Student: The site on YPDSF_1971, a UPF0304 protein from Yersinia pestis, mixes acidic, basic and nonpolar side chains across helices and loops. How can a nanobody cover the greasy parts while accommodating the charges beside them?

The target is: MDMTNAQRLILSNQYKMMTMLDPENAERYRRQQTIVERGFGLQMRELDRDFGEMSEDTCRTIINIMEMHHALQVSWGNLKEKQDLDERRISFLGFDAATESRYLSYVRFMVNTEGRYTHFDSGTHGFNSQTPMWDKYQRMLAIWQSCPRQYHLSAVEISQIINA

The starting nanobody is: QVQLVESGGGLVQPGGSLRLSCAASGFKIRDFPLTWVRQAPGKGPEWIADIGLFGYIKRDDSTKGRFTISRDNAKNTLYLQMTSLKPEDTALYYCTALGVSKEDKGTAKEYRGPGTQVTVSS

This is the structural model for those sequences.
Amino acid sequence: MDMTNAQRLILSNQYKMMTMLDPENAERYRRQQTIVERGFGLQMRELDRDFGEMSEDTCRTIINIMEMHHALQVSWGNLKEKQDLDERRISFLGFDAATESRYLSYVRFMVNTEGRYTHFDSGTHGFNSQTPMWDKYQRMLAIWQSCPRQYHLSAVEISQIINA
Amino acid sequence: QVQLVESGGGLVQPGGSLRLSCAASGFKIRDFPLTWVRQAPGKGPEWIADIGLFGYIKRDDSTKGRFTISRDNAKNTLYLQMTSLKPEDTALYYCTALGVSKEDKGTAKEYRGPGTQVTVSS
């Protein structure tokens, strides 16, 4: 985390105020105050681990992936003949907690905090697909976005998307 | 009760404009893909446009330059802005919302309004 001296001064004053407001944790605040005042690089990196960034484009892509699964589910439910398609094949599996944890965190934020796509079944693992999904979802999106009707998919179109 | 009610139709001269509204009650549109459809007398239903939960739009090419779909989740209302109207646009215009049934997971639920008549005539 790169900080200006003005930002470091602000944080130093805030840690001093927290020492007064929450004296039970005063030792922790004084430690943090020393770190930001002296700029100890190793300990400054510890402060960074609580902060992340996700680009607007990545957020939109994850939303589009979730929207595509909503479209698959409503289209599947609207089919007169479901053929060899079942609910498991059109379910949103989420992302791999081991290698895609930031994407998984955004999915959980959208469902649990924002209250969106709440009809998705999180399963026993809370949208942890247990296998990387990003590349497959990108191939699926390409096919879905080319369809003439994205919320009234045929069985063939659904099969093409899920087998992408 | 889930209800969709269209308004804003009427008689308009060729080249004119109308803005149709589709007001939802009993559910929040923000969680549904929404659609405008029209049906002229003696013809089957004709799809105009879909709009997704976050504003992703797919439109039929025949009306793409003249008709614009939008949604206002705060007002719980779907819109269709129509311009450069032609006699061929005369039809009953209705909206639909498509969702997944929670009670019967093998089915979709489609909610449909009664429609609003648009008549383009000199």

Tutor: We can compare variants, each against the best design so far. All structures and binding effects here come from computation, not measurement. Numbering runs sequentially along each chain, rather than following an antibody scheme.

Student: Does predicted binding rise after D50W, in CDR2?

Tutor: No, it falls. The binder's Asp50 forms a salt bridge with target Arg149 and rests against Tyr151. Tryptophan still meets that tyrosine but cannot pair with the charge, and the bridge from binder Asp31 to target Arg116 also goes. The lost pairings probably outweigh the extra nonpolar surface, and Asp50 stays.

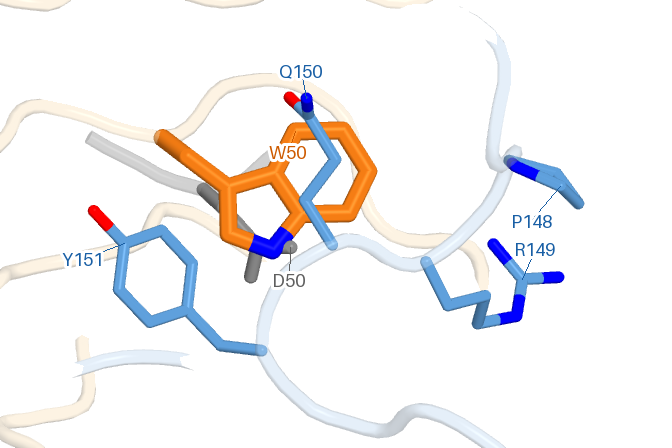
D50W near target Arg149 and Tyr151, with the old side chain gray, the new one orange and target residues blue. The close-ups each come from a single predicted structure, whose polar contacts are dashed; only those that persist from model to model count as bonds in the text.

Student: What is the expected affinity change for G106K, in CDR3?

Tutor: A slight decrease, so glycine stays. Lysine trades a backbone hydrogen bond to target Lys82 for a salt bridge with target Glu87. Meanwhile, binder Val100 leaves target Gln73 and Val74, and binder Ala108 loses its backbone bond to target Gly77. The bridge seems to cost the loop some of its fit.

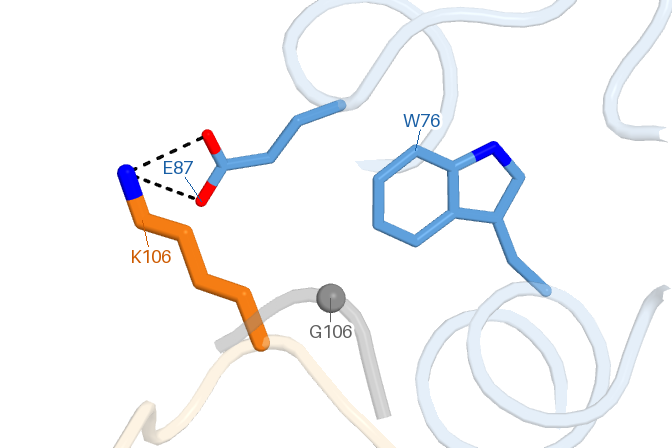
G106K near target Trp76 and Glu87, with the old binder overlaid on the new pose.

Student: Is the G52R variant, changed in CDR2, a tighter or a looser binder?

Tutor: Far looser in the prediction, and it is dropped. Binder Gly52 only grazes target Glu67 and Tyr151. There may be no room for a long side chain, though the variant's placement is too uncertain to tell.

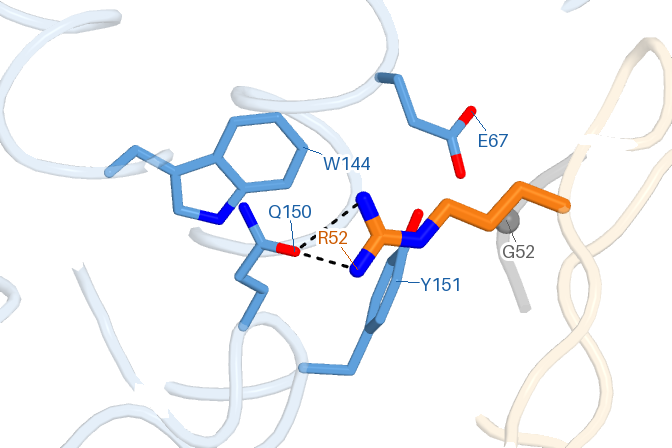
G52R with target Glu67, Trp144, Gln150 and Tyr151.

Student: Would T107S, in CDR3, disrupt binding?

Tutor: No, modelled binding looks undisturbed. Either residue just brushes target Gly77, so threonine's extra methyl group appears to matter little. The starting design remains the reference.

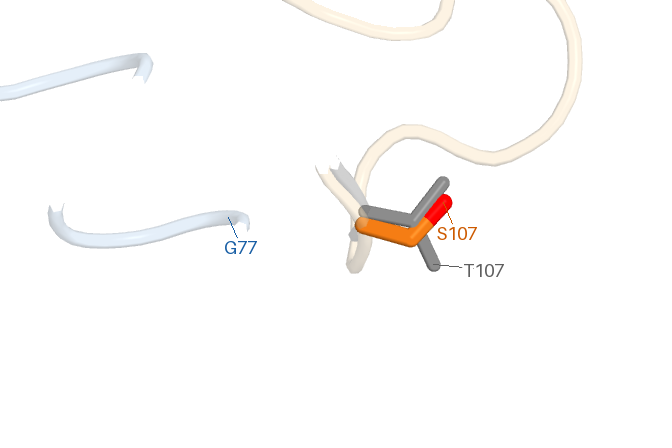
T107S beside target Gly77.

Student: Does its neighbor A108V lose or gain affinity?

Tutor: Neither, as computed, so alanine stays. Valine keeps contact with target Gly77 and reaches Val74, but gives up Asn78 and the backbone hydrogen bond to Gly77. Binder Val100 also loses packing, so gains and losses may cancel.

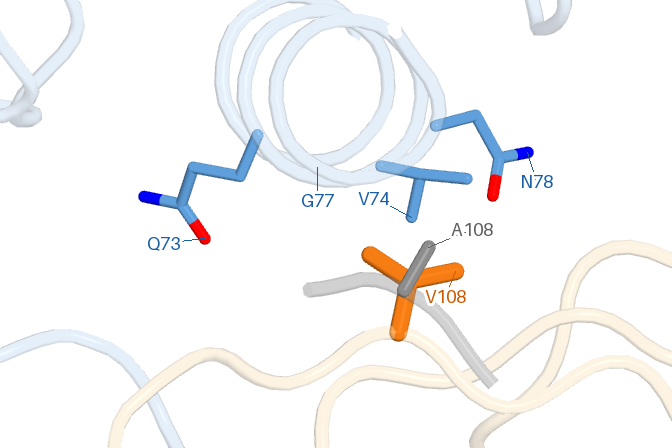
A108V with target Val74, Gly77 and Asn78.

Student: What consequence do R30W, L53N and V100Y, one in each CDR, have together?

Tutor: Predicted binding becomes weaker, and none is kept. Binder Trp30 removes a positive charge near target Arg116 but loses the backbone bond to it. Binder Asn53 hydrogen-bonds to that arginine while giving up leucine's packing against target Glu67 and His70. Binder Tyr100 gains a hydrogen bond to target Glu87. No single swap can be blamed.

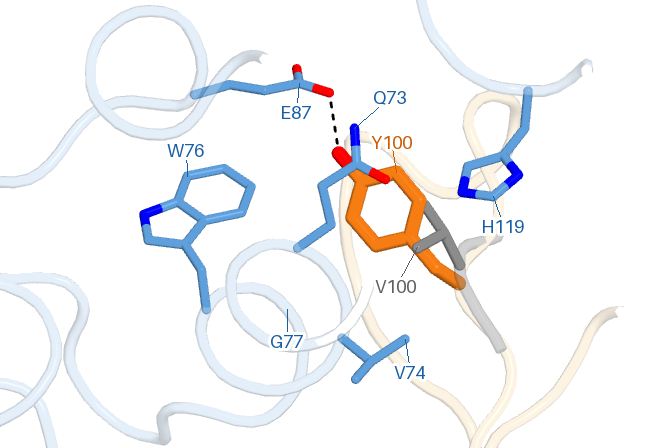
V100Y with target Gln73, Val74, Trp76 and Glu87.

Student: Does binding rise after P33L, in CDR1?

Tutor: No, it is predicted to stay flat, and proline remains. Binder Pro33 lies against target His70 and Tyr151, whereas leucine keeps only the tyrosine. Target Arg116 loses bonds to binder Arg30 and Asp31 but gains one to the binder's Leu53 backbone, which may partly compensate.

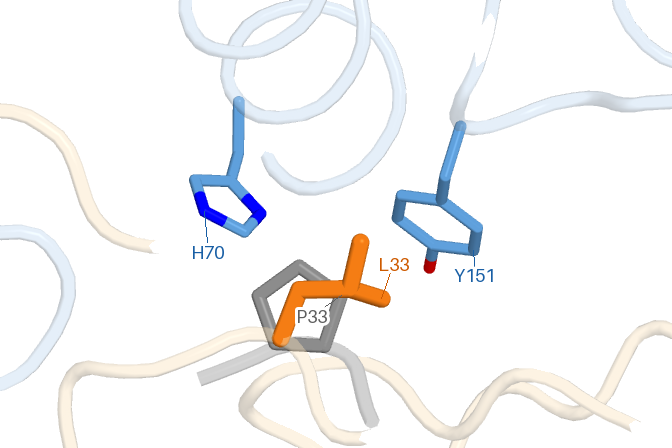
P33L with target His70 and Tyr151.

Student: What affinity change is expected for Y56R, in CDR2?

Tutor: An increase, making this the best design so far. Tyrosine lies against target Trp144, Gln145 and Gln150. Arginine retains the Trp144 contact and a hydrogen bond to Gln150, and adds another to target Asn64. Its long stem and polar tip plausibly suit an aromatic ring flanked by amides.

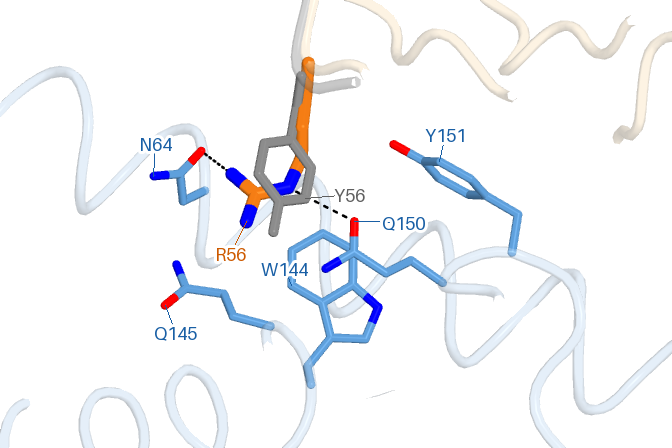
Y56R with target Asn64, Trp144 and Gln150.

Student: Relative to that design, is a variant with F54L in CDR2, plus G106S and A108V, tighter or looser?

Tutor: Far looser, by prediction, so all are discarded. Binder Phe54 nestles among target Ile63, Met110, Arg116 and Tyr117, and leucine misses Met110 and Tyr117. The CDR3 swaps lose backbone bonds to target Lys82 and Gly77. An underfilled nonpolar patch is a plausible cause, but this trial doesn't isolate it.

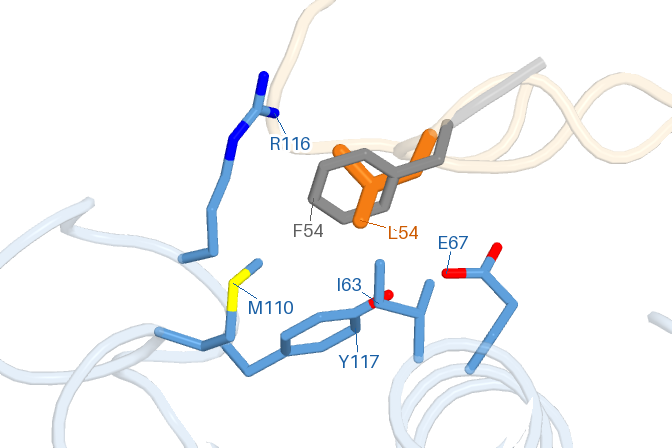
F54L with target Ile63, Met110, Arg116 and Tyr117.

Student: Would F54M, together with L98I and G106K in CDR3, disrupt binding?

Tutor: No, they enhance predicted binding, and all carry forward. The binder's flexible Met54 reaches the same partners as phenylalanine. Its Ile98 keeps target Val74 and exchanges His152 for Asn78, while its Lys106 leans on target Trp76 and retains the backbone bond to Lys82. The credit belongs to the combination.

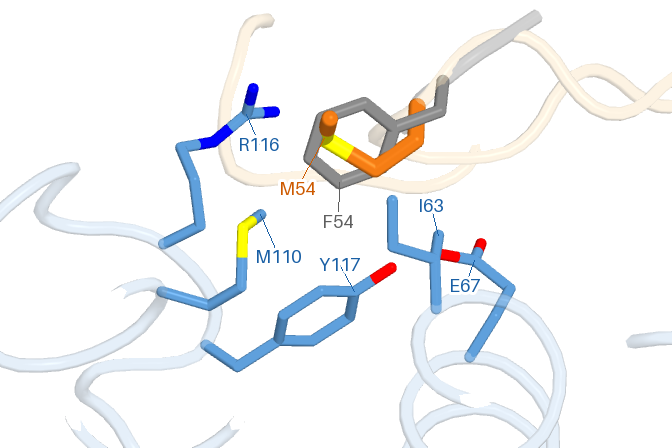
F54M with target Ile63, Met110, Arg116 and Tyr117.

Student: Does M54K then lose or gain affinity?

Tutor: It loses a great deal of predicted affinity, so methionine stays. No reliable binding arrangement emerges. Lysine is also long and flexible, but it would put a positive charge by the target's nonpolar Ile63 and Met110 and its positive Arg116, which is probably costly.

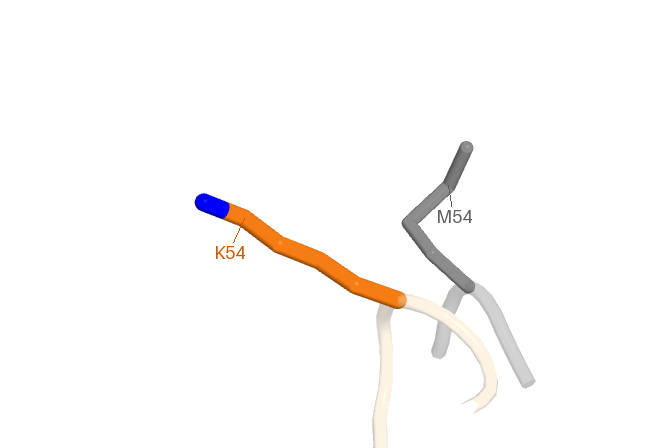
M54K, with the old binder overlaid on the new pose.

Student: What does P33Y do to binding?

Tutor: Modelled binding weakens, and the swap is dropped. Tyrosine keeps proline's partners, adds target Val74 and hydrogen-bonds to the target's Tyr151 backbone. However, binder Leu53 loses packing against target Glu67, and binder Lys58 loses target Gln145 and Pro148. The bulky ring may gain its contacts by displacing CDR2.

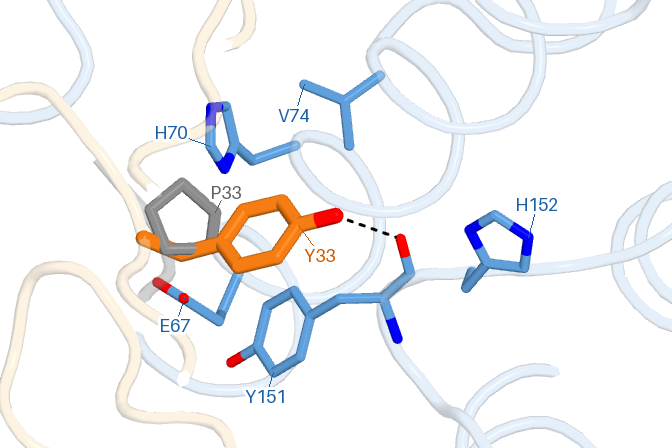
P33Y with target His70, Val74 and Tyr151.

Student: Does binding rise after R56F?

Tutor: No, computed binding stays level, and arginine remains. In this design, binder Arg56 rests against target Trp144 and Gln145, while phenylalanine meets Trp144 and Gln150. Covering the tryptophan may be enough here, even without a charge.

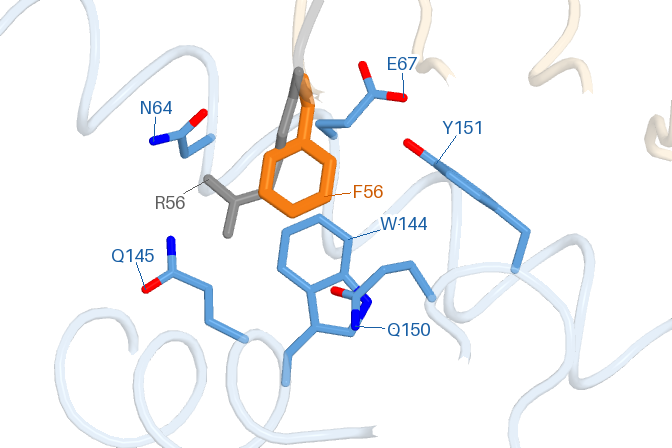
R56F with target Trp144, Gln145 and Gln150.

Student: What is the expected affinity change for A108V on the present design?

Tutor: A slight increase, and it is kept. Valine again trades the backbone bond to target Gly77 for nonpolar contact with Val74. Elsewhere, binder Val100 regains target His119, and the binder's Met54 backbone bonds to target Arg60. The same swap is neutral in the starting design, so its small benefit seems to depend on the surrounding sequence.

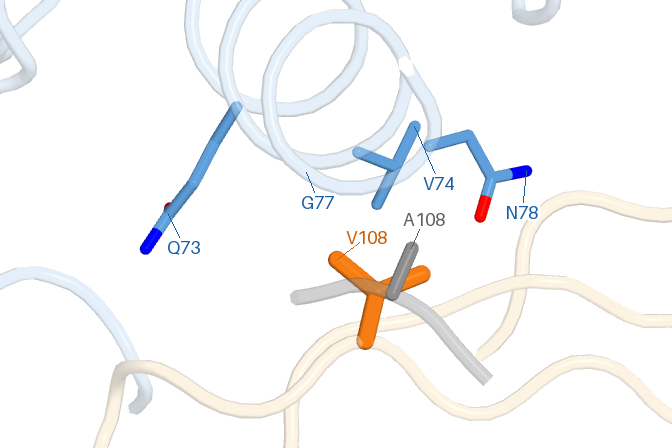
A108V with target Gln73, Val74, Gly77 and Asn78.

Student: Against the best design so far, is P33A tighter or looser?

Tutor: Tighter in the prediction, so alanine carries forward. It keeps target Tyr151 and gives up His70, while binder Ile98 now reaches that tyrosine and binder Glu110 meets target His152. With leucine neutral and tyrosine worse, a reasonable inference is that a small residue here lets CDR3 settle closer.

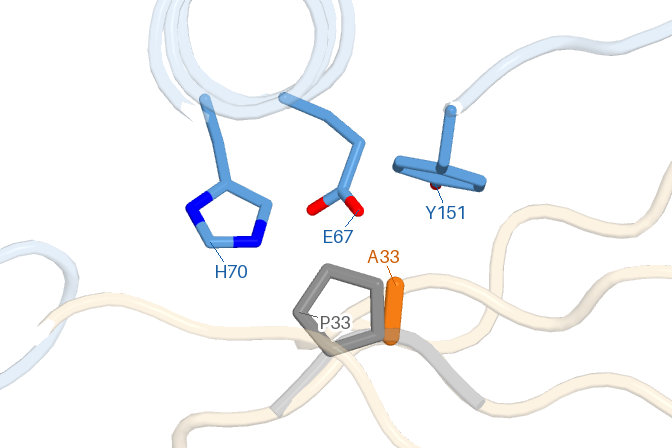
P33A with target Glu67, His70 and Tyr151.

Student: Would going back to tyrosine with R56Y disrupt binding?

Tutor: No, predicted binding looks undisturbed, and arginine stays. Both residues touch target Trp144 and hydrogen-bond to Gln150, with tyrosine also lying against target Glu67 and Gln145. Arginine's earlier advantage may depend on its bond to target Asn64, which is absent here.

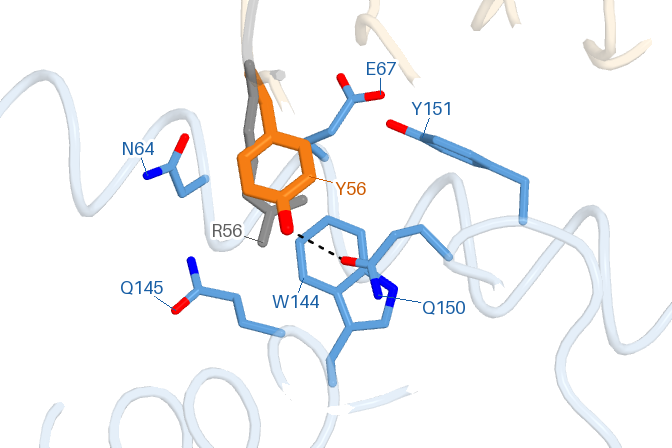
R56Y with target Glu67, Trp144, Gln145 and Gln150.

Student: Does K58Y, in CDR2, lose or gain affinity?

Tutor: Neither, as modelled, so lysine remains. Tyrosine replaces a hydrogen bond to the target's Gln145 backbone with packing against its Trp144 and Tyr151. Binder Asp50 regains its salt bridge, but binder Arg56 and Ile98 lose their hold on those same target rings. It looks like an even exchange.

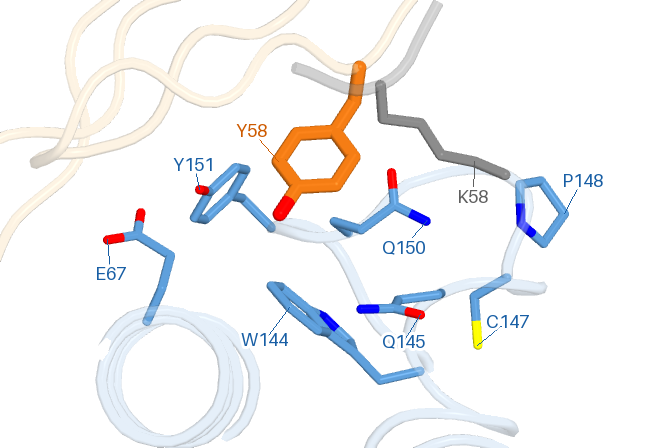
K58Y with target Trp144, Gln145, Gln150 and Tyr151.

Student: What consequence does K106S have?

Tutor: None to speak of for predicted binding, and lysine stays. Binder Lys106 now forms a salt bridge with target Glu87, whereas serine only skims Gln73 and Glu87. The bridge apparently adds little, perhaps because water competes well for both charges.

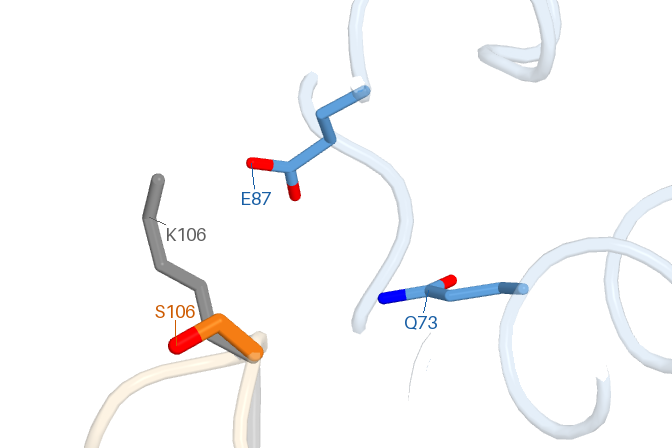
K106S with target Gln73 and Glu87.

Student: Does binding rise after K28T and I29F in CDR1, together with K102P in CDR3?

Tutor: No, the prediction is flat, and none is adopted. Binder positions 28 and 29 have no lasting contact with the target before or after, and its Lys102 has only a glancing touch with target Thr118 to lose. All seem peripheral to the interface.

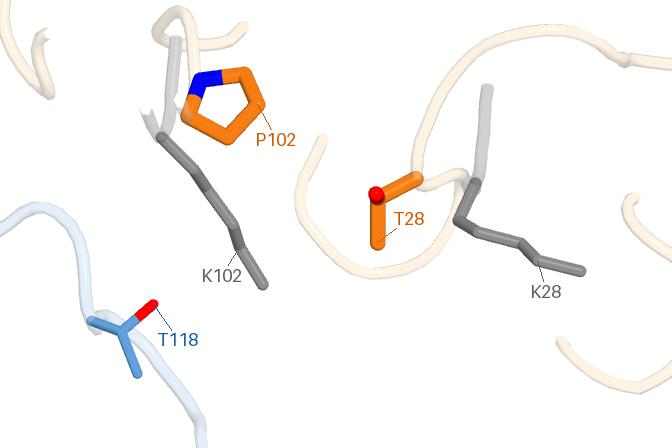
K102P and K28T, with target Thr118.

Student: Which design is best overall?

Tutor: The one carrying P33A, F54M, Y56R, L98I, G106K and A108V. It is predicted to bind far better than the start, and its interface is modelled with confidence.

Its sequence is: QVQLVESGGGLVQPGGSLRLSCAASGFKIRDFALTWVRQAPGKGPEWIADIGLMGRIKRDDSTKGRFTISRDNAKNTLYLQMTSLKPEDTALYYCTAIGVSKEDKKTVKEYRGPGTQVTVSS

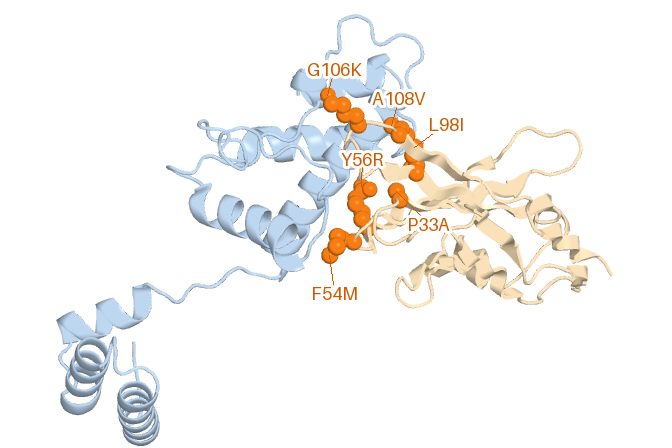
The final complex, with the target pale blue, the binder pale orange and side chains that differ from the start as orange spheres.

Student: So what does this target want from a binder?

Tutor: The predictions favor an interface built around CDR2. Binder position 54 suits a nonpolar side chain, such as methionine or phenylalanine, that spans target Ile63, Met110, Arg116 and Tyr117. Next to it, binder Leu53 covers target Glu67 and His70. Binder position 56 suits a large residue against target Trp144, with arginine matching or beating the aromatics, and position 58 accepts lysine or tyrosine.

Outside CDR2, they favor a small alanine at binder position 33, beside target Tyr151. In CDR3, the best design sets compact nonpolar residues, Ile98 and Val108, against the target helix bearing Val74.

They disfavor lysine at binder position 54, arginine in place of its Gly52, tryptophan in place of its Asp50, and tyrosine at 33. They also caution against adding a salt bridge or a larger ring when it costs contacts elsewhere in the interface.